The surface this binder covers on its target, a DUF2750 domain-containing protein from Tolumonas, is rich in aspartate and glutamate. An exposed beta strand runs through the site, and the loops and helices around it present many of these negatively charged side chains. The binder is a 90-residue miniprotein. All structures and outcomes below come from a structural model, so they are plausible predictions that no experiment has checked.

Target sequence: MSYELTELERNAALRLNADYRYDHFISKVARSGELWALKDENGLLFLKSDNDETCLPVWPHAEYAQLWAVGDQAHYQPQSITLKIWLERWTDGLTQDGIAVTVFPIQGEENLVEEPSELAESLNKKLEQYAQEA

Starting binder sequence: MSAAARRAAELAAVFAAAKREAEAWLDTGEPLFVFKLGNGEIEIRRRGDRYMFRRVGSNTIRSSSYSNDKQFFRYLRKFLKRIIDADASQ

Modelled complex:
Amino acid sequence: MSYELTELERNAALRLNADYRYDHFISKVARSGELWALKDENGLLFLKSDNDETCLPVWPHAEYAQLWAVGDQAHYQPQSITLKIWLERWTDGLTQDGIAVTVFPIQGEENLVEEPSELAESLNKKLEQYAQEA
Amino acid sequence: MSAAARRAAELAAVFAAAKREAEAWLDTGEPLFVFKLGNGEIEIRRRGDRYMFRRVGSNTIRSSSYSNDKQFFRYLRKFLKRIIDADASQ
């Protein structure tokens, strides 16, 4: 179940720089248990970084993924992925295929790219933090 | 000397220079490091244990977390290699 996204939170998150959008992504996904990609009839949307690196874009909420899907990409639809399946299967699969992740990208902004194992480490650390707080 | 050998020599020289400057920077605690690479620049920002690498002018920030300097320098070398290899393919 996706978390409730208010207009106030959405507008605030969209003004964050890439580093703080990453922190926001980690916090929300570790709490909600899901993250979002984009897909069409042929499969997932992949992007190229400025360094010609193939990346899977991921977002903490479907609304943010939909904001990316404009122009030639407007036909893509949000696709949720449970955090459990992400950590168990997607992290290794993306690594094996040489695909990085771009976390909470926004059109026209600086966007953060990292290895899937780095993202998994950040998510696992946040999950441990939340478990200790409970 | 082959083109691949020339790029390897370039990487070794660039990495040695970047390493000397970055070692000094790591000791300062300052959040920002800038290193000249050819006619451009790379920028490294740190916050906590996370390091954010980018080529100045690029919208792509490459991020990783490191617990020790050896891991940081291994990644720095990889990052520089990607730039050198990408520029050679022009």

At the start, the binder's fourth strand pairs with that exposed strand, with binder Ile61 and Ser63 making backbone hydrogen bonds along the target stretch from Asn111 to Val113. Around this pairing, binder arginines form salt bridges: Arg47 and Arg50 with target Asp19 and Asp23, Arg54 with target Glu110, Arg62 with target Glu53 and Glu115, and Arg82 with target Glu115. Each mutant is made from, and compared with, the best binder so far, called the parent sequence.

The first mutant has tyrosine in place of Ile61, which is predicted to be harmless. Like isoleucine, the tyrosine rests against target Glu110 and keeps the backbone bonds to Asn111 and Val113, though neighbouring binder Thr60 loses some contact with target Ser49 and Asp50. Strand pairing uses main-chain atoms, which may explain why a larger side chain matters so little. The parent sequence keeps isoleucine.

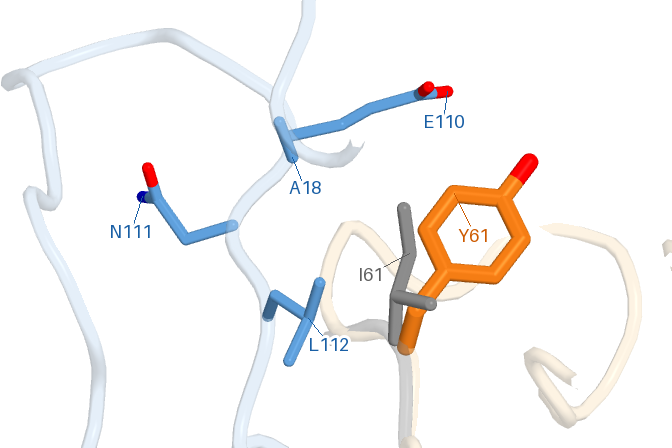
Tyrosine (orange) in place of binder Ile61 (gray), with target Ala18, Glu110, Asn111 and Leu112 in blue. In every panel, a dashed line is a polar contact in that particular model; some don't hold up in repeat predictions, and the text doesn't count them.

With glutamate in place of Ile61, the mutant comes out far behind in the prediction. The model no longer places the binder reliably, so there are no new contacts to inspect. Since isoleucine lies against target Glu110, a likely cause is repulsion between carboxylates at the heart of the strand pairing.

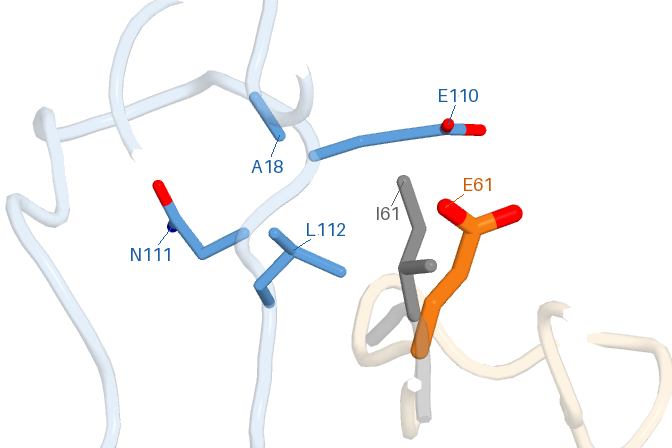
Glutamate in place of binder Ile61, with target Ala18, Glu110, Asn111 and Leu112.

Leucine in place of Ala22, in the binder's first helix, is level with the parent sequence by the score. Neither residue makes lasting contact with the target, so the added hydrophobic bulk has no evident partner there. The mutation is not kept.

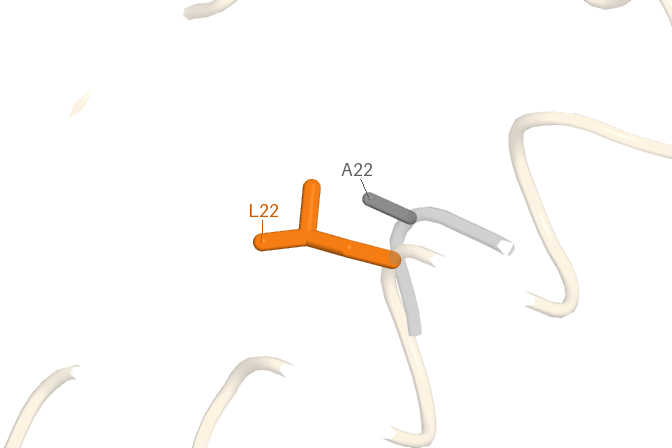
Leucine in place of binder Ala22, with no target residue near enough to show.

Proline in place of Arg62, on the fourth strand, is greatly inferior by the score. Arginine bridges to target Glu53 and Glu115 and lies across Val113, whereas the mutant has no dependable bound arrangement. Proline removes the charge, and its ring restricts the backbone and leaves no amide hydrogen for pairing. Lost salt bridges and a distorted strand could both contribute.

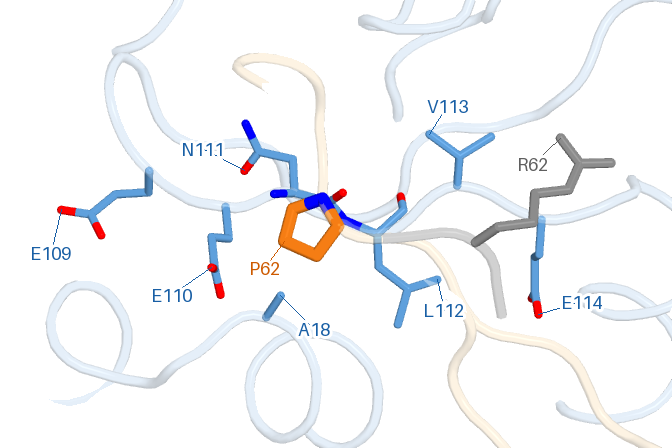
Proline in place of binder Arg62, overlaid on the parent's pose, with target Ala18 and Glu109 through Glu114.

Valine in place of Ile61 leaves predicted affinity about the same. This smaller, beta-branched residue suits a strand and preserves both the backbone bonds and the contact with target Glu110. Elsewhere, binder Arg45 gains a salt bridge to that glutamate while binder Glu43 comes unfavourably close to it, and binder Arg50 trades target Asp23 for Glu114. These shifts bring no net gain, and the parent sequence stands.

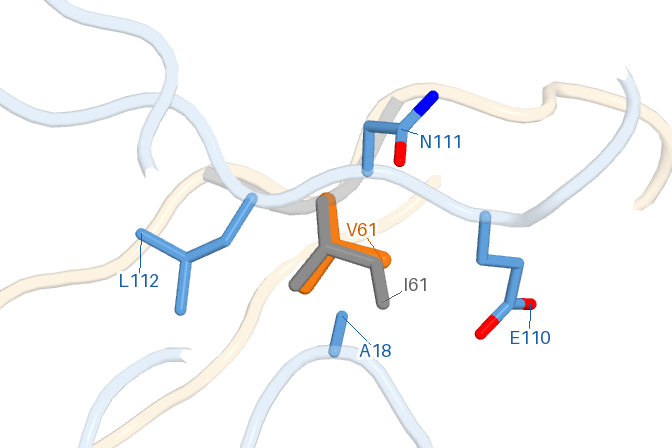
Valine in place of binder Ile61, with target Ala18, Glu110, Asn111 and Leu112.

With leucine in place of Arg82, in the binder's second helix, the mutant comes out far ahead in the prediction. The salt bridge to target Glu115 disappears, and leucine instead nestles against target Glu53. Binder Ile61 also picks up contact with target Leu112, while binder Arg50 loses its bridge to target Asp23. A glutamate has a nonpolar stem as well as a charged tip, and covering that stem may be worth more than a salt bridge, particularly as binder Arg62 already pairs with Glu115. This mutant becomes the parent sequence.

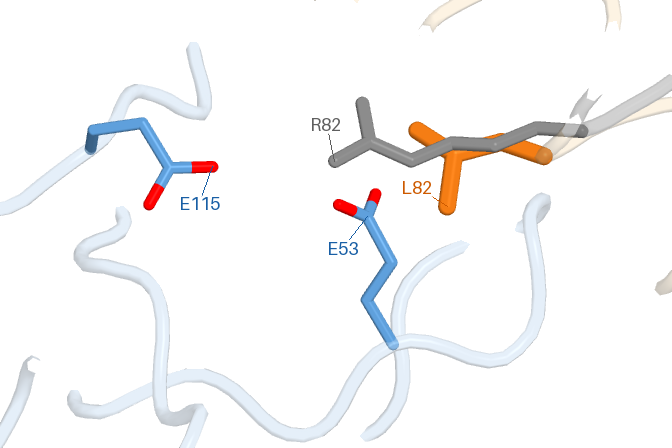
Leucine in place of binder Arg82, with target Glu53 and Glu115.

On this new background, tryptophan in place of Ile61 is predicted to be harmless. Packing against target Glu110 gives way to a hydrogen bond with it, and the strand pairing and contact with target Leu112 persist, although binder Asn59 slips off target Glu109. Position 61 seems to accept uncharged side chains of very different sizes. Isoleucine stays.

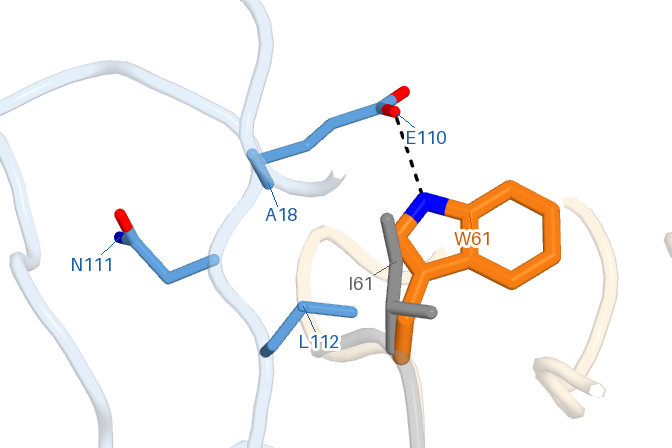
Tryptophan in place of binder Ile61, with target Ala18, Glu110, Asn111 and Leu112.

Histidine in place of Arg54, on the binder's third strand, gives much lower predicted affinity. Arginine forms a salt bridge with target Glu110, and with histidine the model cannot settle on a complex. Histidine is shorter and mostly uncharged at neutral pH, so it probably cannot balance an acid held so close to the binder's sheet.

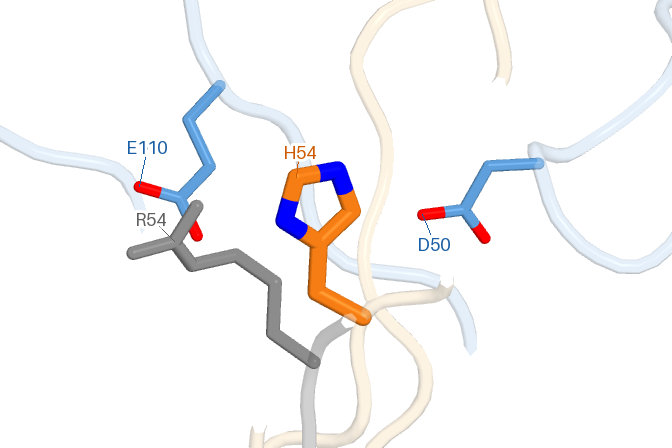
Histidine in place of binder Arg54, with target Asp50 and Glu110.

Glutamate in place of Arg62 is predicted to be very harmful. The side chain still touches target Val113, but the bridges to Glu53 and Glu115 are gone, and a negative charge now sits beside Glu53. The binder shifts position: its Arg74 and Lys78 reach target Glu115 and Glu53, respectively, while its Asn59, Thr60 and Ile61 all lose some packing. Glutamate does not constrain the backbone as proline does, so this result points more directly to the importance of charge here.

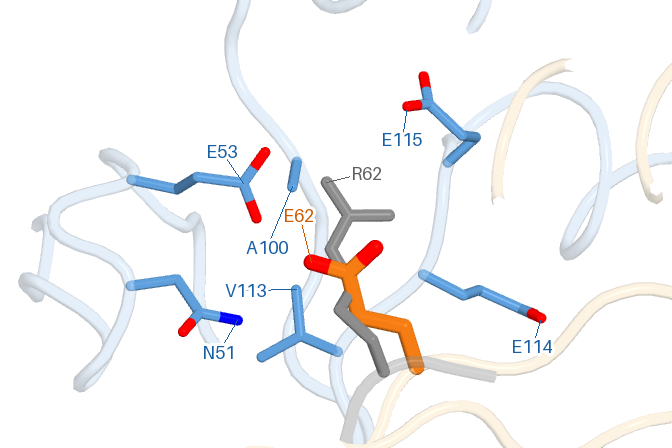
Glutamate in place of binder Arg62, with target residues including Glu53, Val113 and Glu115.

The mutant with phenylalanine in place of Arg54 is far inferior by the score. The aromatic ring offers bulk but cannot reproduce the salt bridge to target Glu110, and the binder's placement becomes uncertain. Together with the histidine result, this suggests that the position needs arginine's charge, its reach, or both.

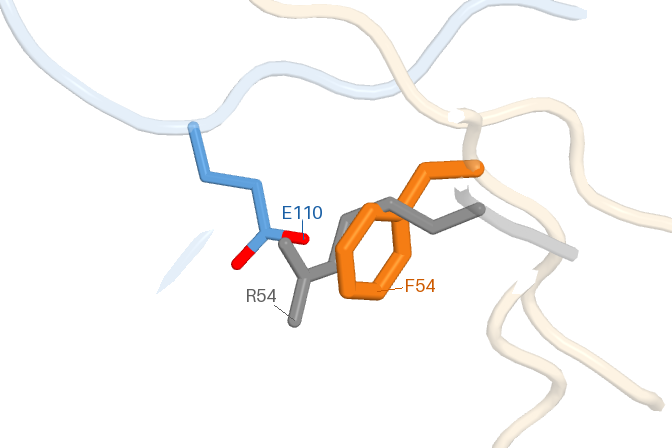
Phenylalanine in place of binder Arg54, with target Glu110.

Asparagine in place of Phe79, in the second helix, also falls far behind in the prediction. Phenylalanine only grazes target Asn51, so its target contacts do not explain why the mutant lacks a reliable docked structure. One possibility is that the ring supports the binder's own hydrophobic core, which a small polar residue would do poorly.

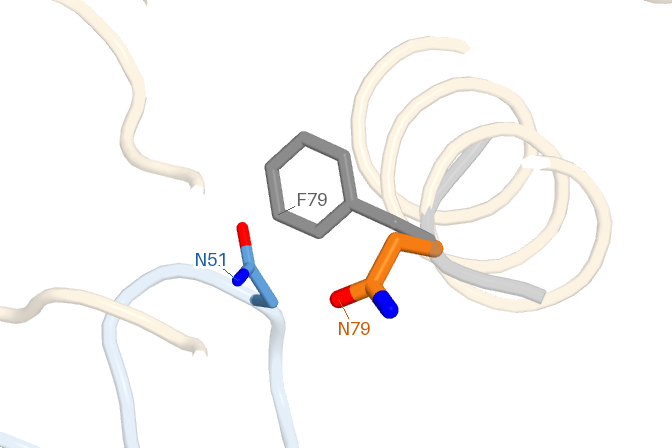
Asparagine in place of binder Phe79, overlaid on the parent's pose, with target Asn51.

Arginine in place of Glu23, in the binder's first helix, makes no appreciable difference to the prediction and is not kept. Neither side chain engages the target consistently. Even against an acidic surface, making the binder more positive appears to do little when the new charge has no partner.

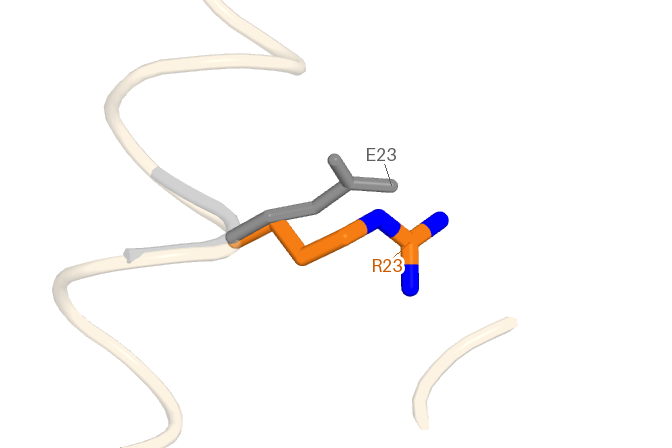
Arginine in place of binder Glu23, with no target residue near enough to show.

Lysine in place of Ser67, in the loop after the fourth strand, gives higher predicted affinity. Serine has no stable contact with the target, while lysine forms salt bridges with Glu118 and Glu121, about a turn apart on a target helix. Binder Ser63 also gains a hydrogen bond to target Glu114, and binder Ser64 loses its packing against Glu118. The gain probably comes from a long, positive side chain reaching acids that serine cannot. This mutant, which also carries Leu82, becomes the parent sequence.

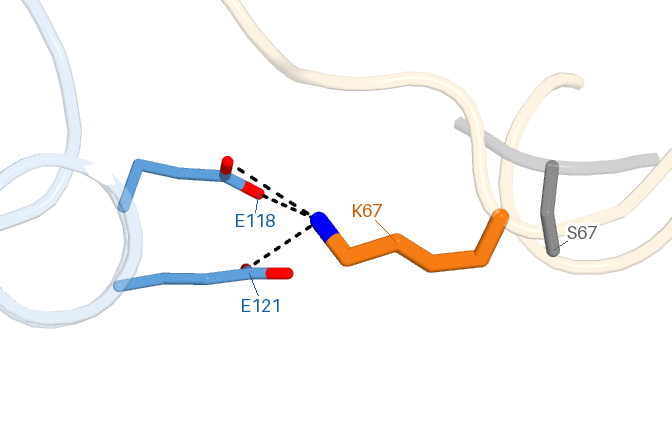
Lysine in place of binder Ser67, with target Glu118 and Glu121.

Lysine in place of Asn59, in the loop before the fourth strand, comes out even in the prediction. The backbone bonds to target Asp50 and Asn111 and the contact with Glu109 remain. Lysine additionally leans on target Gly108 and hydrogen-bonds to its backbone, but it forms no salt bridge, which may be why the charge brings no benefit. Asparagine is retained.

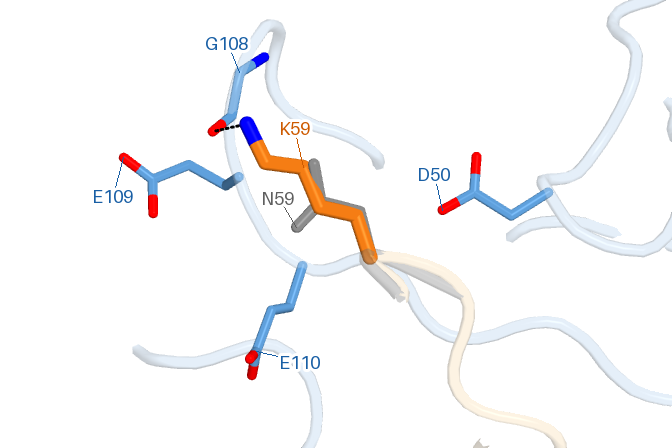
Lysine in place of binder Asn59, with target Asp50, Gly108, Glu109 and Glu110.

Asparagine in place of Arg50, on the binder's third strand, is predicted to be harmful. In the current parent sequence, arginine bridges to Asp19 and Asp23 and lies against Tyr22, all on one target helix. Asparagine holds none of these contacts, presumably because it is short and neutral. The bond from binder Ser63 to target Glu114 is lost as well.

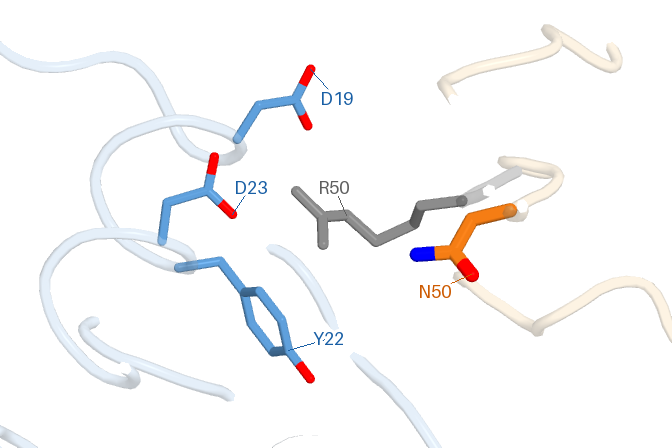
Asparagine in place of binder Arg50, with target Asp19, Tyr22 and Asp23.

With arginine in place of Ser89, at the end of the second helix, predicted affinity is essentially unchanged. Serine merely brushes target Asp52, whereas arginine packs against it and forms a salt bridge. So near the chain's end, competition from water and the cost of ordering a flexible side chain may cancel the attraction. The mutation is not carried forward.

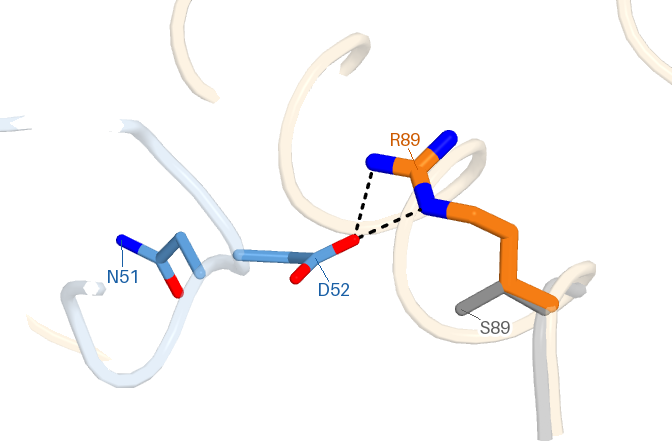
Arginine in place of binder Ser89, with target Asn51 and Asp52.

Tryptophan in place of Asp49, in the loop between the binder's second and third strands, is about equal by the score. Aspartate forms a salt bridge with target Lys125 in the starting design but has only a glancing contact in this parent sequence. Tryptophan finds no lasting partner, and binder Ser63 loses its bond to target Glu114. Neither interaction seems to matter much, and aspartate stays.

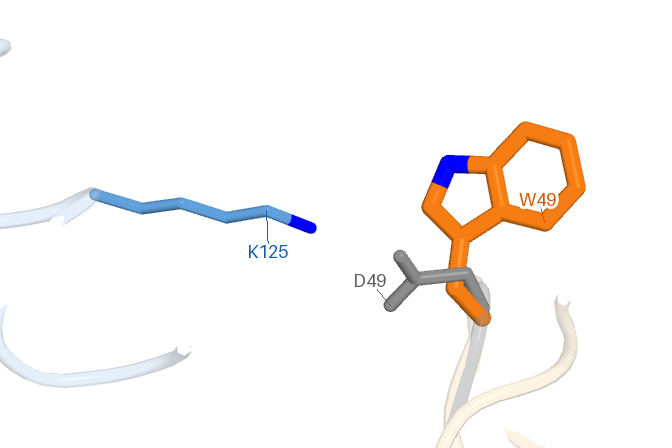
Tryptophan in place of binder Asp49, with target Lys125.

Aspartate in place of Ser64, on the fourth strand, comes out behind in the prediction. Serine hydrogen-bonds to target Glu118, while aspartate sets a negative charge beside it. Binder Arg50, Ser63 and Ala86 also lose contacts with target Asp19, Glu114 and Asn51, respectively, suggesting that local repulsion unsettles the wider interface.

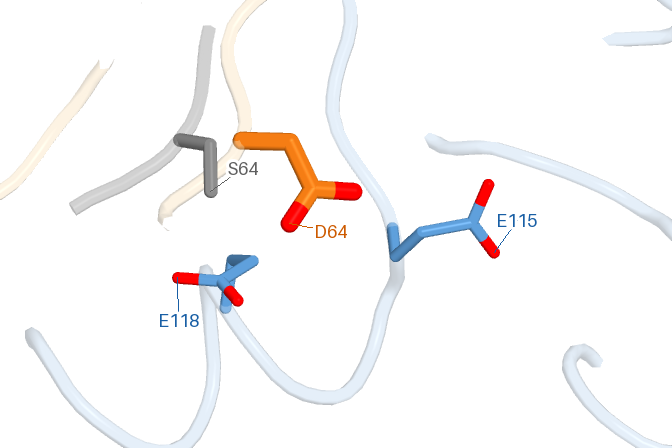
Aspartate in place of binder Ser64, with target Glu115 and Glu118.

The best design overall carries leucine in place of Arg82 and lysine in place of Ser67, and it is far superior to the starting design by the score. Its interface is modelled with confidence, and target Glu115, once the partner of Arg82, pairs with binder Arg62 and Lys78.

Final binder sequence: MSAAARRAAELAAVFAAAKREAEAWLDTGEPLFVFKLGNGEIEIRRRGDRYMFRRVGSNTIRSSSYKNDKQFFRYLRKFLKLIIDADASQ

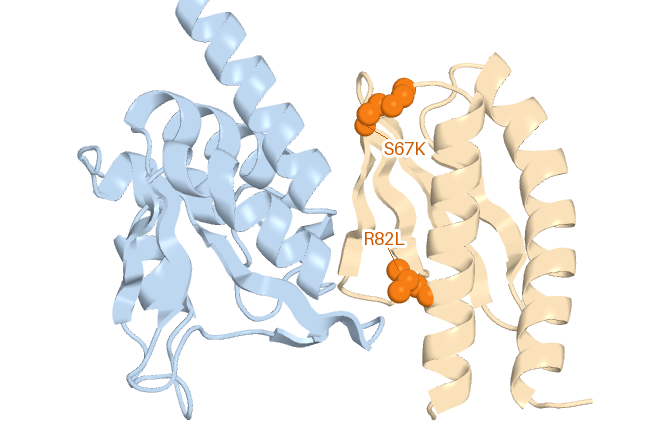
The final complex, with the target in pale blue, the binder in pale orange, and binder Lys67 and Leu82 as orange spheres.

For this target, the predictions favour a binder that pairs a strand with the target stretch from Asn111 to Val113 and surrounds it with long, positive side chains aimed at particular acids. Binder Arg54, facing target Glu110, and Arg62, facing Glu53 and Glu115, appear especially important. Binder Arg50 adds a hold on target Asp19 and Asp23, and binder Lys67 does the same at Glu118 and Glu121. In the binder's second helix, leucine is preferred to arginine at position 82, and phenylalanine is worth keeping at 79, possibly for the fold. Position 61 accepts aliphatic or aromatic residues, and serine at 64 supplies a neutral hydrogen-bond partner.

The predictions argue against acidic residues at binder positions 61, 62 and 64, against proline in the pairing strand, and against exchanging Arg50 or Arg54 for shorter, neutral residues. Extra positive charge is not enough in itself: it brings no predicted gain at positions 23, 59 or 89, and is favoured at 67, where it reaches neighbouring glutamates on a target helix.